Mutating a minibinder against a cyclophilin-like domain

The target is a cyclophilin-like domain-containing protein from Pseudomonadota.

Target sequence: MPIPIQITAGQTVLNAVLNDTTTARALAARLPMTVEGQRAEFDYCCIARTALETNPAELQDGWTNGDLLYGGGWFAILFAGQEQSKSYRDQMIVGHLEKGELARVRALGANESFTLSLR

Starting binder sequence: NLYDGLFKLRKILMKAYDSSFVYSIFERVYARIDEKGLEDEDIDLDILVELAIEVEPEIKDELEELVKEYEEQ

Backbone model:
Amino acid sequence: MPIPIQITAGQTVLNAVLNDTTTARALAARLPMTVEGQRAEFDYCCIARTALETNPAELQDGWTNGDLLYGGGWFAILFAGQEQSKSYRDQMIVGHLEKGELARVRALGANESFTLSLR
Amino acid sequence: NLYDGLFKLRKILMKAYDSSFVYSIFERVYARIDEKGLEDEDIDLDILVELAIEVEPEIKDELEELVKEYEEQ
């Protein structure tokens, strides 16, 4: 069952949905949480510090732009690079931004604090 | 500070290793921080590198070289 969430950076509120993977459910159980992100070429990579359980059967290679990733205490909002992403193996995709939100995340700054909350 | 050190270590490790391996290193580094009771203000890149080597000894020489390259010229 998908889990609607919001990702808030300052005055920007992004709507997203967590999927039903083991990791996404564990993440949802810890919300609200705030993660500190730096903008990179393809994503905001964000310090979350908490390792969450992962089912290896739910890992995938690559991503679609708009995907949310959680691994090794890192949270990411993947806003680019899907065409090159196949070489990034064993990624734990936990959710996806809702329609229209991709352009809004791309407009954010270099360093952002994101608060994730249940919607 | 800790956050600056974490971003630096991630950047350094990602130059040489697959992201899934890097994530496994961070998971184990966080566990060691908790075990040792280290406080955030006492952790910097040097300590994080020491912890990464502790949890993954086989990368010691390569990681030390990468850190040197990162810090210099």

All structures and binding effects described here are computed predictions, not measurements.

1. Q: The binder's Leu6, in helix 1, rests against Ile47 and Trp74 on the target's strands. What does Leu6Met do to binding? A: It is predicted to weaken binding greatly. Met6 reaches the same target residues, so the contacts alone do not explain the loss. Branched leucine may fill this hydrophobic spot more snugly than flexible methionine.

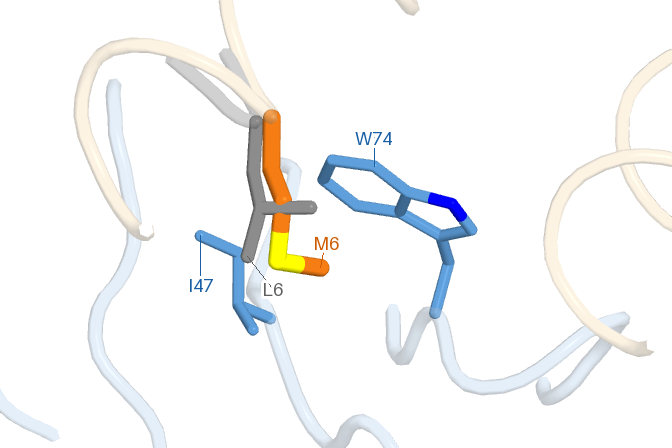
Leu6Met beside the target's Ile47 and Trp74, with the old side chain in gray, the new one in orange and target residues in blue. In every panel, a dashed line is a polar contact in that particular model; some don't hold up in repeat predictions, and the text doesn't count them.

2. Q: Glu27, in the binder's helix 2, touches Ala51 in a target loop. What happens to binding in the Glu27Tyr variant? A: It likely falls a long way. The variant has no reliable predicted placement on the target, so its contacts cannot be read. A bulky ring may fit poorly here, or the negative charge may be missed.

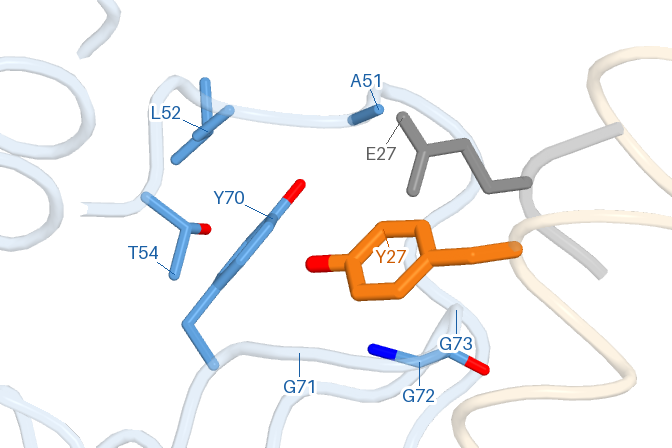
Glu27Tyr with the target's Ala51, Leu52, Thr54 and Tyr70 to Gly73.

3. Q: Tyr30, further along binder helix 2, lies against the target's loop residue Arg49. True or false: compared with the running best, Tyr30Gln changes binding very little. A: False; predicted binding deteriorates. Gln30 still touches Arg49 and adds a hydrogen bond to the backbone of the target's Gly72. That bond apparently cannot replace an aromatic ring, whose flat face is a good partner for arginine.

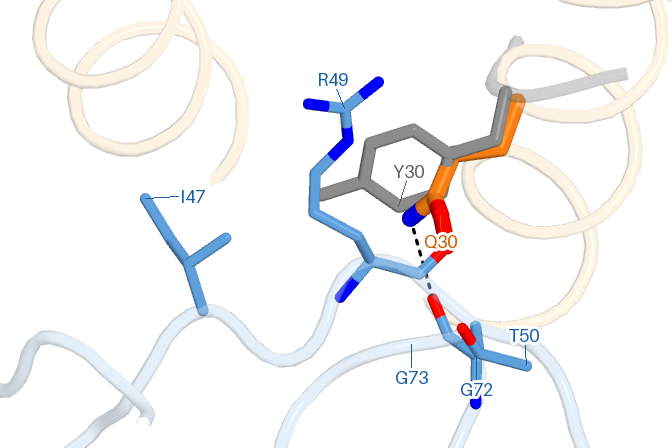
Tyr30Gln near the target's Arg49, Gly72 and Gly73.

4. Q: The binder's Phe26, also in helix 2, sits against the target's Trp74. True or false: relative to the running best, Phe26Tyr would favor binding. A: False; it is expected to disfavor binding strongly. No dependable bound arrangement emerges. Tyrosine adds only a hydroxyl, which suggests that this site lacks either room or a hydrogen-bonding partner for it.

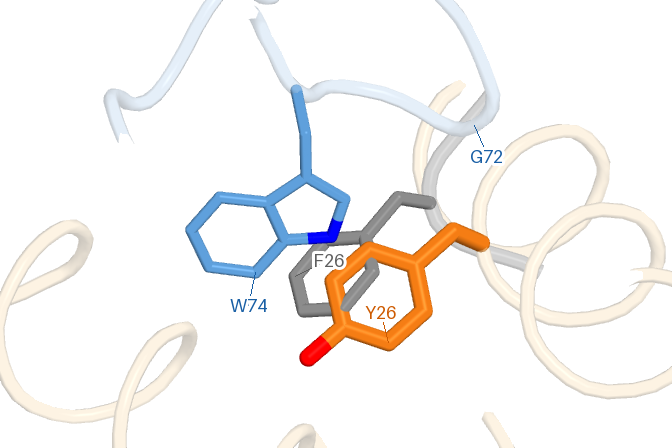
Phe26Tyr alongside the target's Gly72 and Trp74.

5. Q: Does Leu6Trp, which puts a large ring where the binder's leucine meets the target's Ile47 and Trp74, give the target a stronger partner than the running best? A: No, a far weaker one is predicted. How this variant would sit on the target is uncertain. Tryptophan is hydrophobic, but probably too big for a space that suits leucine.

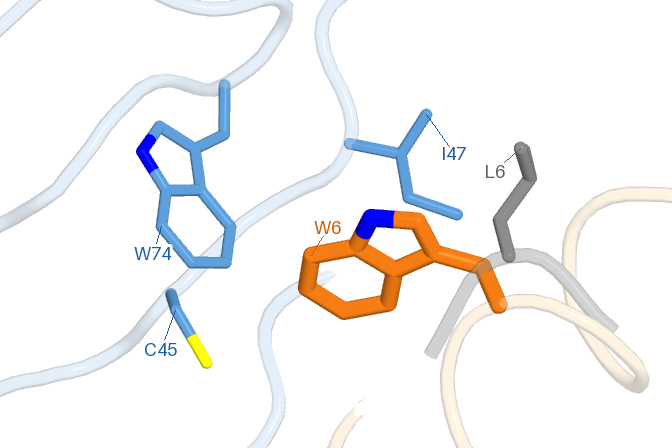
Leu6Trp with the target's Cys45, Ile47 and Trp74.

6. Q: Does binding survive Tyr30Leu intact, with an aliphatic side chain replacing the binder's ring next to the target's Arg49? A: No, it is predicted to weaken. Leu30 keeps the Arg49 contact, while the binder's Tyr23 loses touch with the target's Gly72. Since both glutamine and leucine fall short, the ring's shape seems to matter more than polarity or greasiness alone.

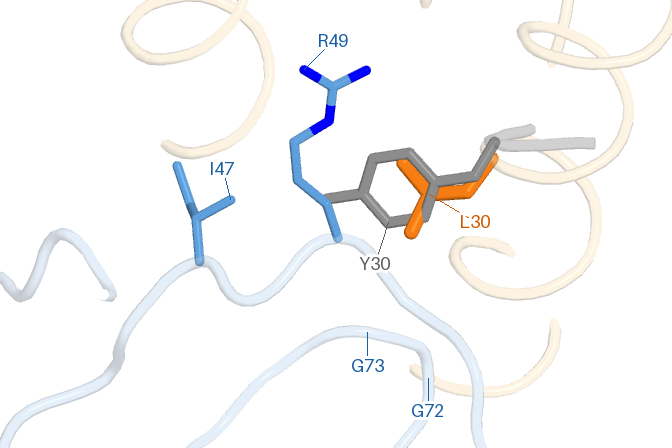
Tyr30Leu among the target's Ile47, Arg49, Gly72 and Gly73.

7. Q: Tyr3, near the start of binder helix 1, leans on the target's strand residues Glu36 and Ile47. What does Tyr3Asn do to binding? A: It strengthens predicted binding, and this variant becomes the running best, so Asn3 is carried forward. Asn3 stays against Ile47 but no longer reaches Glu36. Less contact does not itself explain a gain; perhaps a small polar residue lets the helix settle more comfortably.

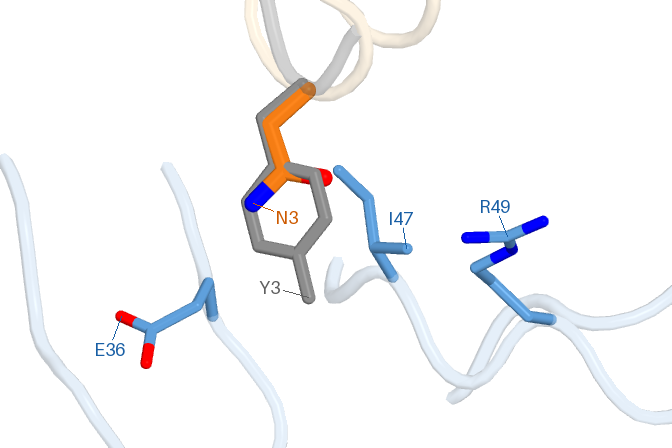
Tyr3Asn next to the target's Glu36, Ile47 and Arg49.

8. Q: Phe7, in binder helix 1, spreads across the target's Gly37, Gln38, Cys45, Ile47 and Trp74. What happens to binding in the Phe7Val variant? A: It likely drops steeply. The prediction cannot settle on a trustworthy complex. Valine is probably too short to cover this stretch of strands, and it is also less at home in a helix.

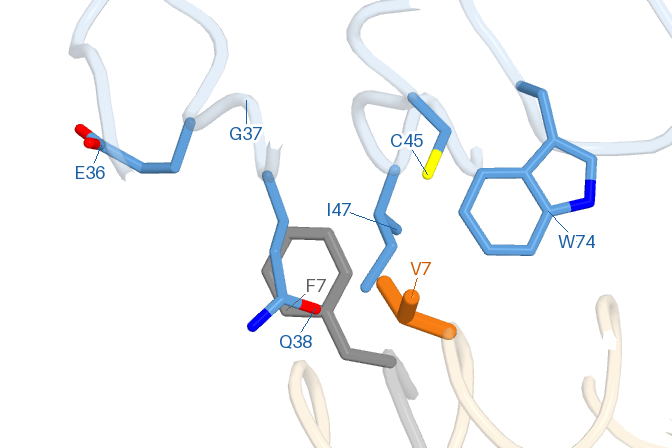
Phe7Val facing the target's Gly37, Gln38, Cys45, Ile47 and Trp74.

9. Q: Glu27Lys reverses the charge of the binder residue that touches the target's Ala51. True or false: compared with the running best, it changes binding very little. A: False; computed binding deteriorates badly. Lys27 makes no lasting contact with the target, and the binder's Tyr23 comes away from the target's Leu69 and Gly71. A new salt bridge from binder Asp34 to target Arg49 does not compensate. Taken with the tyrosine result, this hints that glutamate helps seat helix 2.

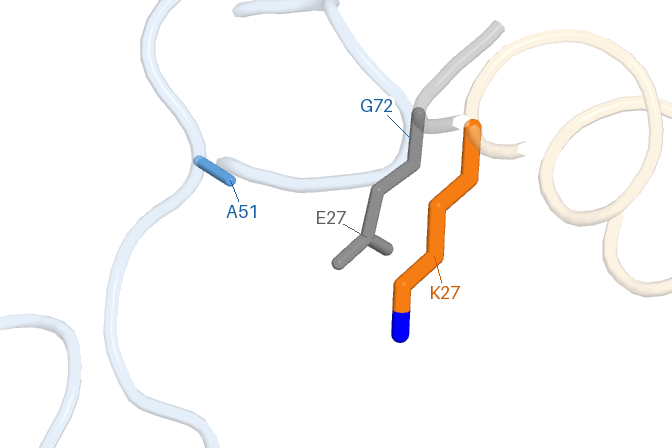
Glu27Lys near the target's Ala51 and Gly72.

10. Q: Leu6Tyr places a phenol ring where the binder's leucine contacts the target's Ile47 and Trp74. True or false: relative to the running best, it would favor binding. A: False; it is predicted to disfavor binding heavily. As with tryptophan, the bound position is left in doubt. With methionine also faring poorly, the site appears to select for leucine's compact, branched shape.

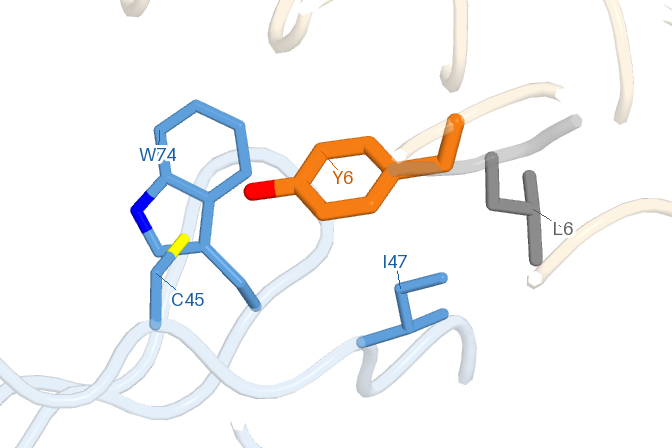
Leu6Tyr beside the target's Cys45, Ile47 and Trp74.

11. Q: Ser19, in binder helix 2, forms a hydrogen bond with Gln91 in a target loop. Does Ser19Phe give the target a stronger partner than the running best? A: No, a weaker one, as modelled. Phe19 lies against the target's Tyr88 and Gln91, but its ring cannot keep the hydrogen bond. The added packing seems to be worth less than the polar link it replaces.

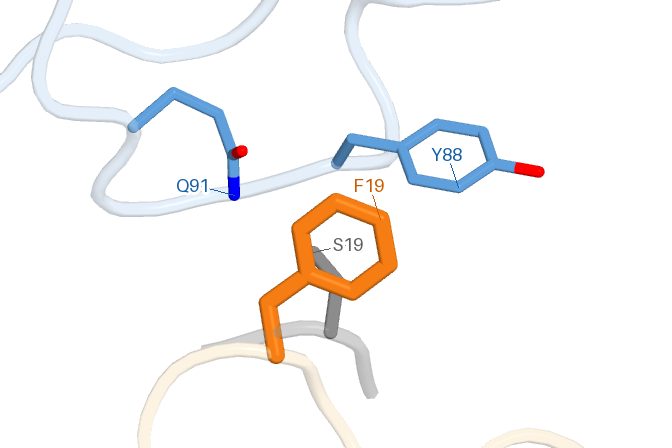
Ser19Phe with the target's Tyr88 and Gln91.

12. Q: Does binding survive Phe7Ile intact, when isoleucine replaces the binder ring that covers the target's Gly37, Gln38, Cys45, Ile47 and Trp74? A: No, it is expected to weaken severely. Ile7 holds on to Ile47 alone. As with valine, hydrophobicity is apparently not enough without the reach and breadth of the ring.

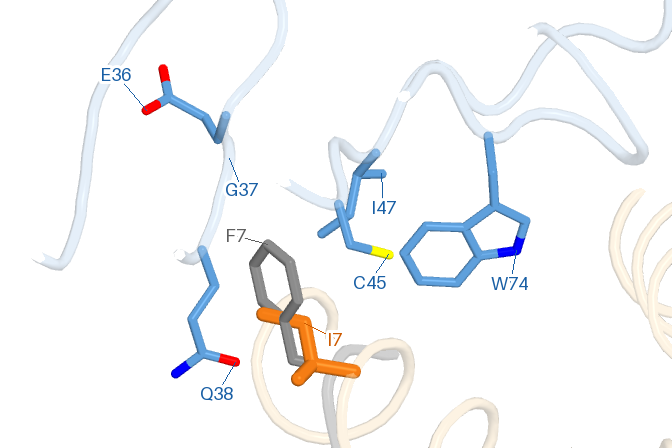
Phe7Ile opposite the target's Gly37, Gln38, Cys45, Ile47 and Trp74.

13. Q: Tyr30Phe removes the hydroxyl from the binder ring that rests on the target's Arg49. What does it do to binding? A: It is predicted to strengthen binding, and the running best now carries Phe30 along with Asn3. Phe30 keeps Arg49 and also meets the target's Gly72 and Gly73. Glycines leave their backbone exposed, and a ring without a hydroxyl can plausibly nestle closer to it.

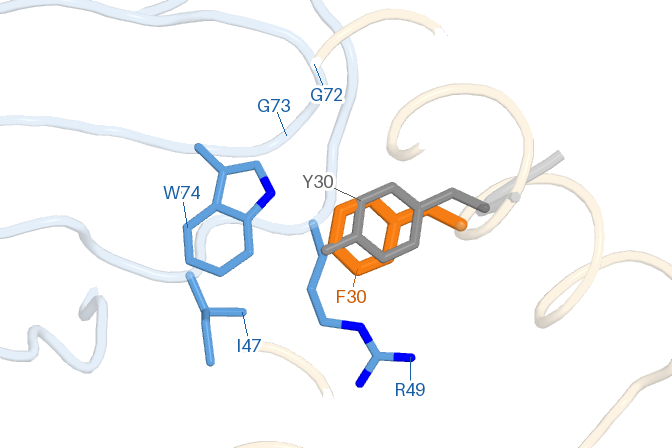
Tyr30Phe with the target's Arg49, Gly72, Gly73 and Trp74.

14. Q: What happens to binding in the Phe26Leu variant, which changes the binder's ring against the target's Trp74 to a smaller hydrophobic side chain? A: It likely goes down sharply. Leu26 still touches Trp74, and binder Glu27 gains contact with target Gly72, but binder Tyr23 loses target Leu69. Given the tyrosine result too, this position seems to need a plain aromatic ring, perhaps to keep helix 2 in place.

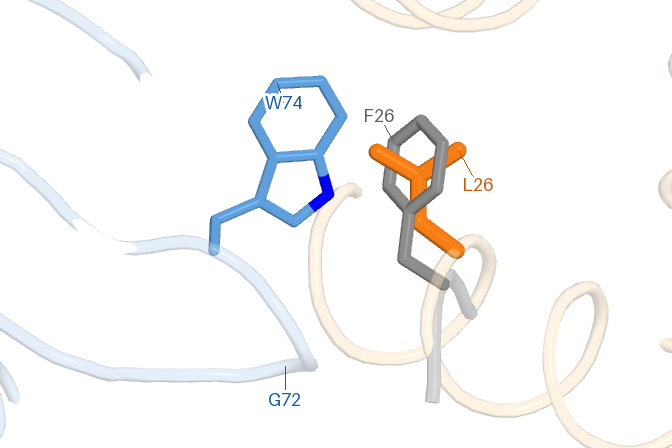
Phe26Leu beside the target's Gly72 and Trp74.

15. Q: Ser19Phe is now made with Phe30 present, again replacing the binder's hydrogen-bonding partner for the target's Gln91. True or false: compared with the running best, it changes binding very little. A: False; predicted binding deteriorates. Phe19 again meets the target's Tyr88 and Gln91, and binder Tyr23 picks up target Gly72. The same result in both backgrounds supports the idea that serine's small size or hydrogen bond is useful.

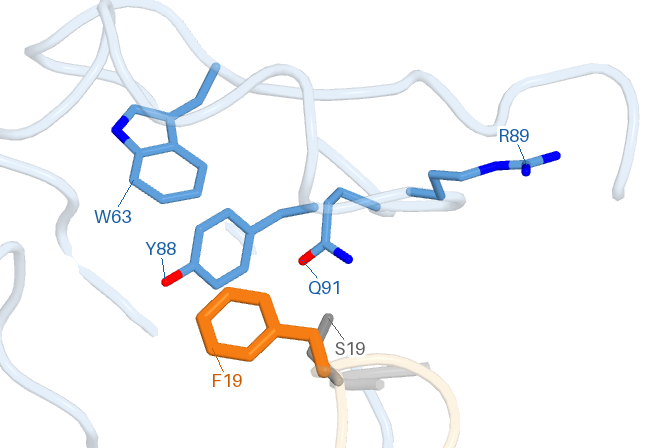
Ser19Phe among the target's Trp63, Tyr88, Arg89 and Gln91.

16. Q: The binder's Phe30 contacts the target's Arg49, Gly72 and Gly73. True or false: relative to the running best, Phe30Asp would favor binding. A: False; it is computed to disfavor binding. Asp30 stays against Arg49 and forms a salt bridge with it, but gives up the glycines. Charge pairing, which competes with water, appears to offer less here than a ring lying along the loop.

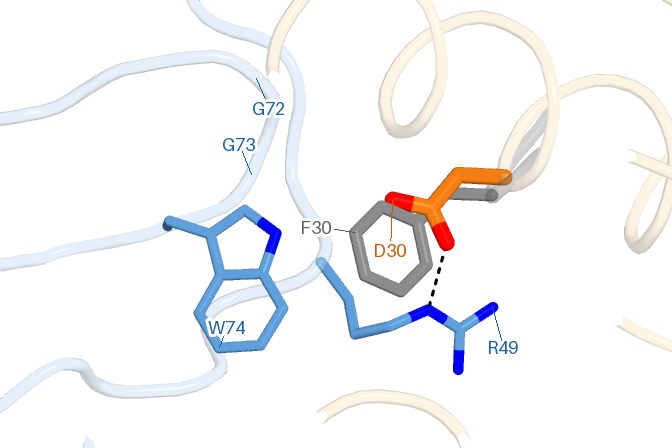
Phe30Asp near the target's Arg49, Gly72, Gly73 and Trp74.

17. Q: Does Phe7Lys, which puts a long, charged side chain where the binder's ring spans the target's Gly37, Gln38, Cys45, Ile47 and Trp74, give the target a stronger partner than the running best? A: No, a much weaker one is expected. Lys7 reaches only Gln38 and Ile47, although binder Tyr23 gains target Gly72. Lysine has length but no flat face, and its charge probably suits this largely nonpolar patch poorly.

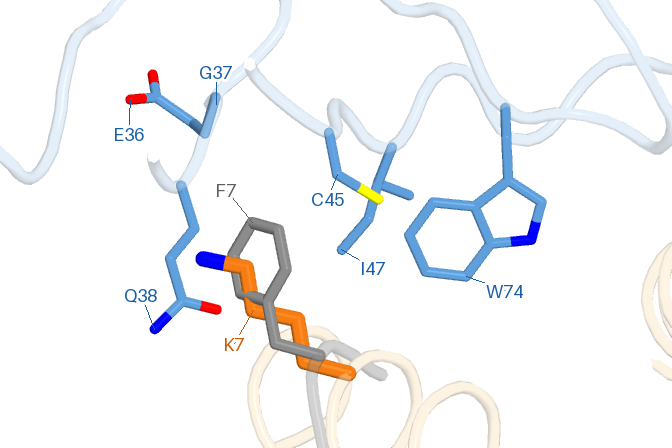
Phe7Lys with the target's Gly37, Gln38, Cys45, Ile47 and Trp74.

18. Q: Ser20, in binder helix 2, only grazes the target's loop residues Arg89 and Asp90. Does binding survive Ser20Asp intact? A: Yes, predicted binding is about the same, and the running best keeps Ser20. Asp20 brings a negative charge close to that of Asp90. Any repulsion may be softened by water at this edge of the interface, or offset by Arg89.

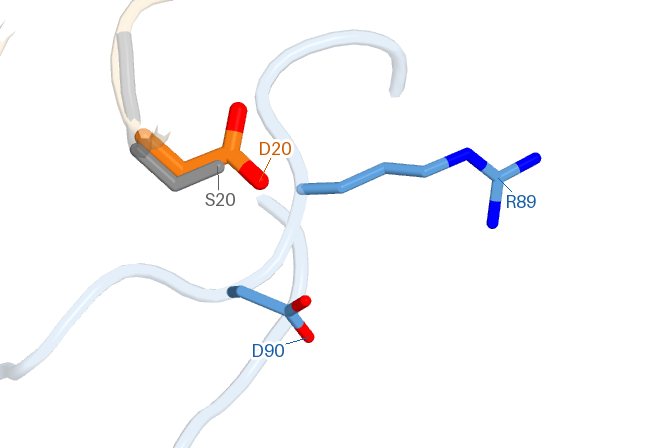
Ser20Asp next to the target's Arg89 and Asp90.

19. Q: Asp40, in a binder loop, forms a salt bridge with the target's Arg49. What does Asp40Glu do to binding? A: Nothing notable; modelled binding holds steady, and Asp40 stays in the running best. Glu40 preserves the bridge, and the binder's Asp34 also pairs with Arg49. The loop seems able to accommodate either acid, and the extra pairing brings no clear benefit.

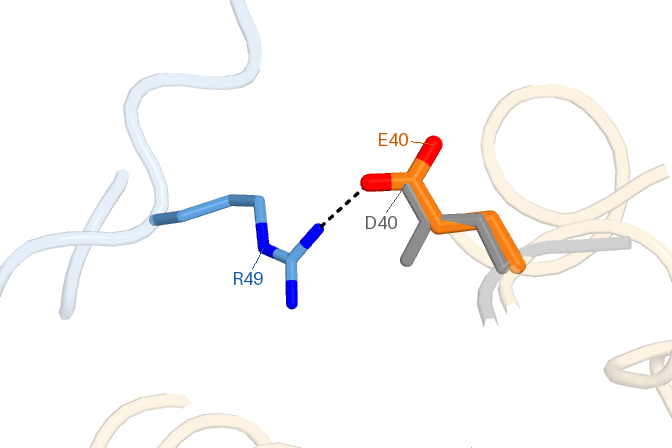
Asp40Glu with the target's Arg49.

The best design overall is Tyr3Asn/Tyr30Phe. It is predicted to bind far better than the starting design, and its interface is modelled with confidence.

Final binder sequence: NLNDGLFKLRKILMKAYDSSFVYSIFERVFARIDEKGLEDEDIDLDILVELAIEVEPEIKDELEELVKEYEEQ

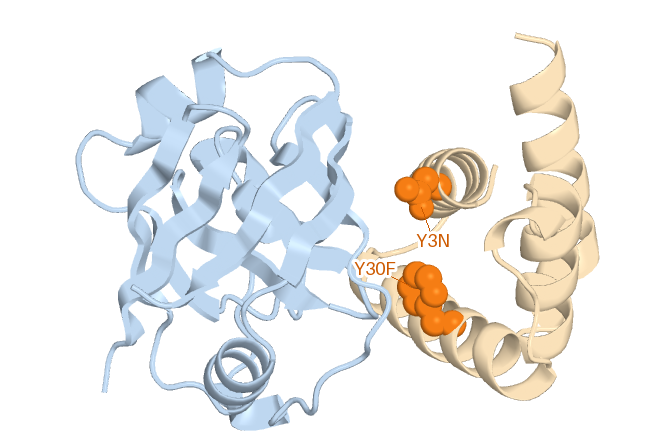
The whole final complex, with the target in pale blue, the binder in pale orange and the side chains changed by Tyr3Asn/Tyr30Phe as orange spheres.

What does this target want from a binder? The predictions favor a closely fitted hydrophobic core around the target's Ile47 and Trp74. On the binder, that means leucine at position 6, a broad phenylalanine at 7 and a plain phenylalanine at 26. Every replacement tried at these positions carries a large predicted cost, even the seemingly conservative ones. The binder's Arg10 and Tyr23 also contact Trp74, and Tyr23 extends to Leu69 and Gly71, but neither was mutated, so their requirements are unknown.

Around the core, the predictions favor phenylalanine at binder position 30, against the target's Arg49, Gly72 and Gly73, and small, polar asparagine over tyrosine at 3. They also favor keeping Glu27 beside the target's Ala51 and Ser19 hydrogen-bonded to its Gln91. Position 20 tolerates serine or aspartate, and either acid at 40 can pair with Arg49.

The changes to avoid, on these predictions, are reshaping the core side chains, putting a bulky ring at 6, 19 or 27, placing lysine at 7 or 27, and giving up the ring at 30, even in exchange for a hydrogen bond or salt bridge.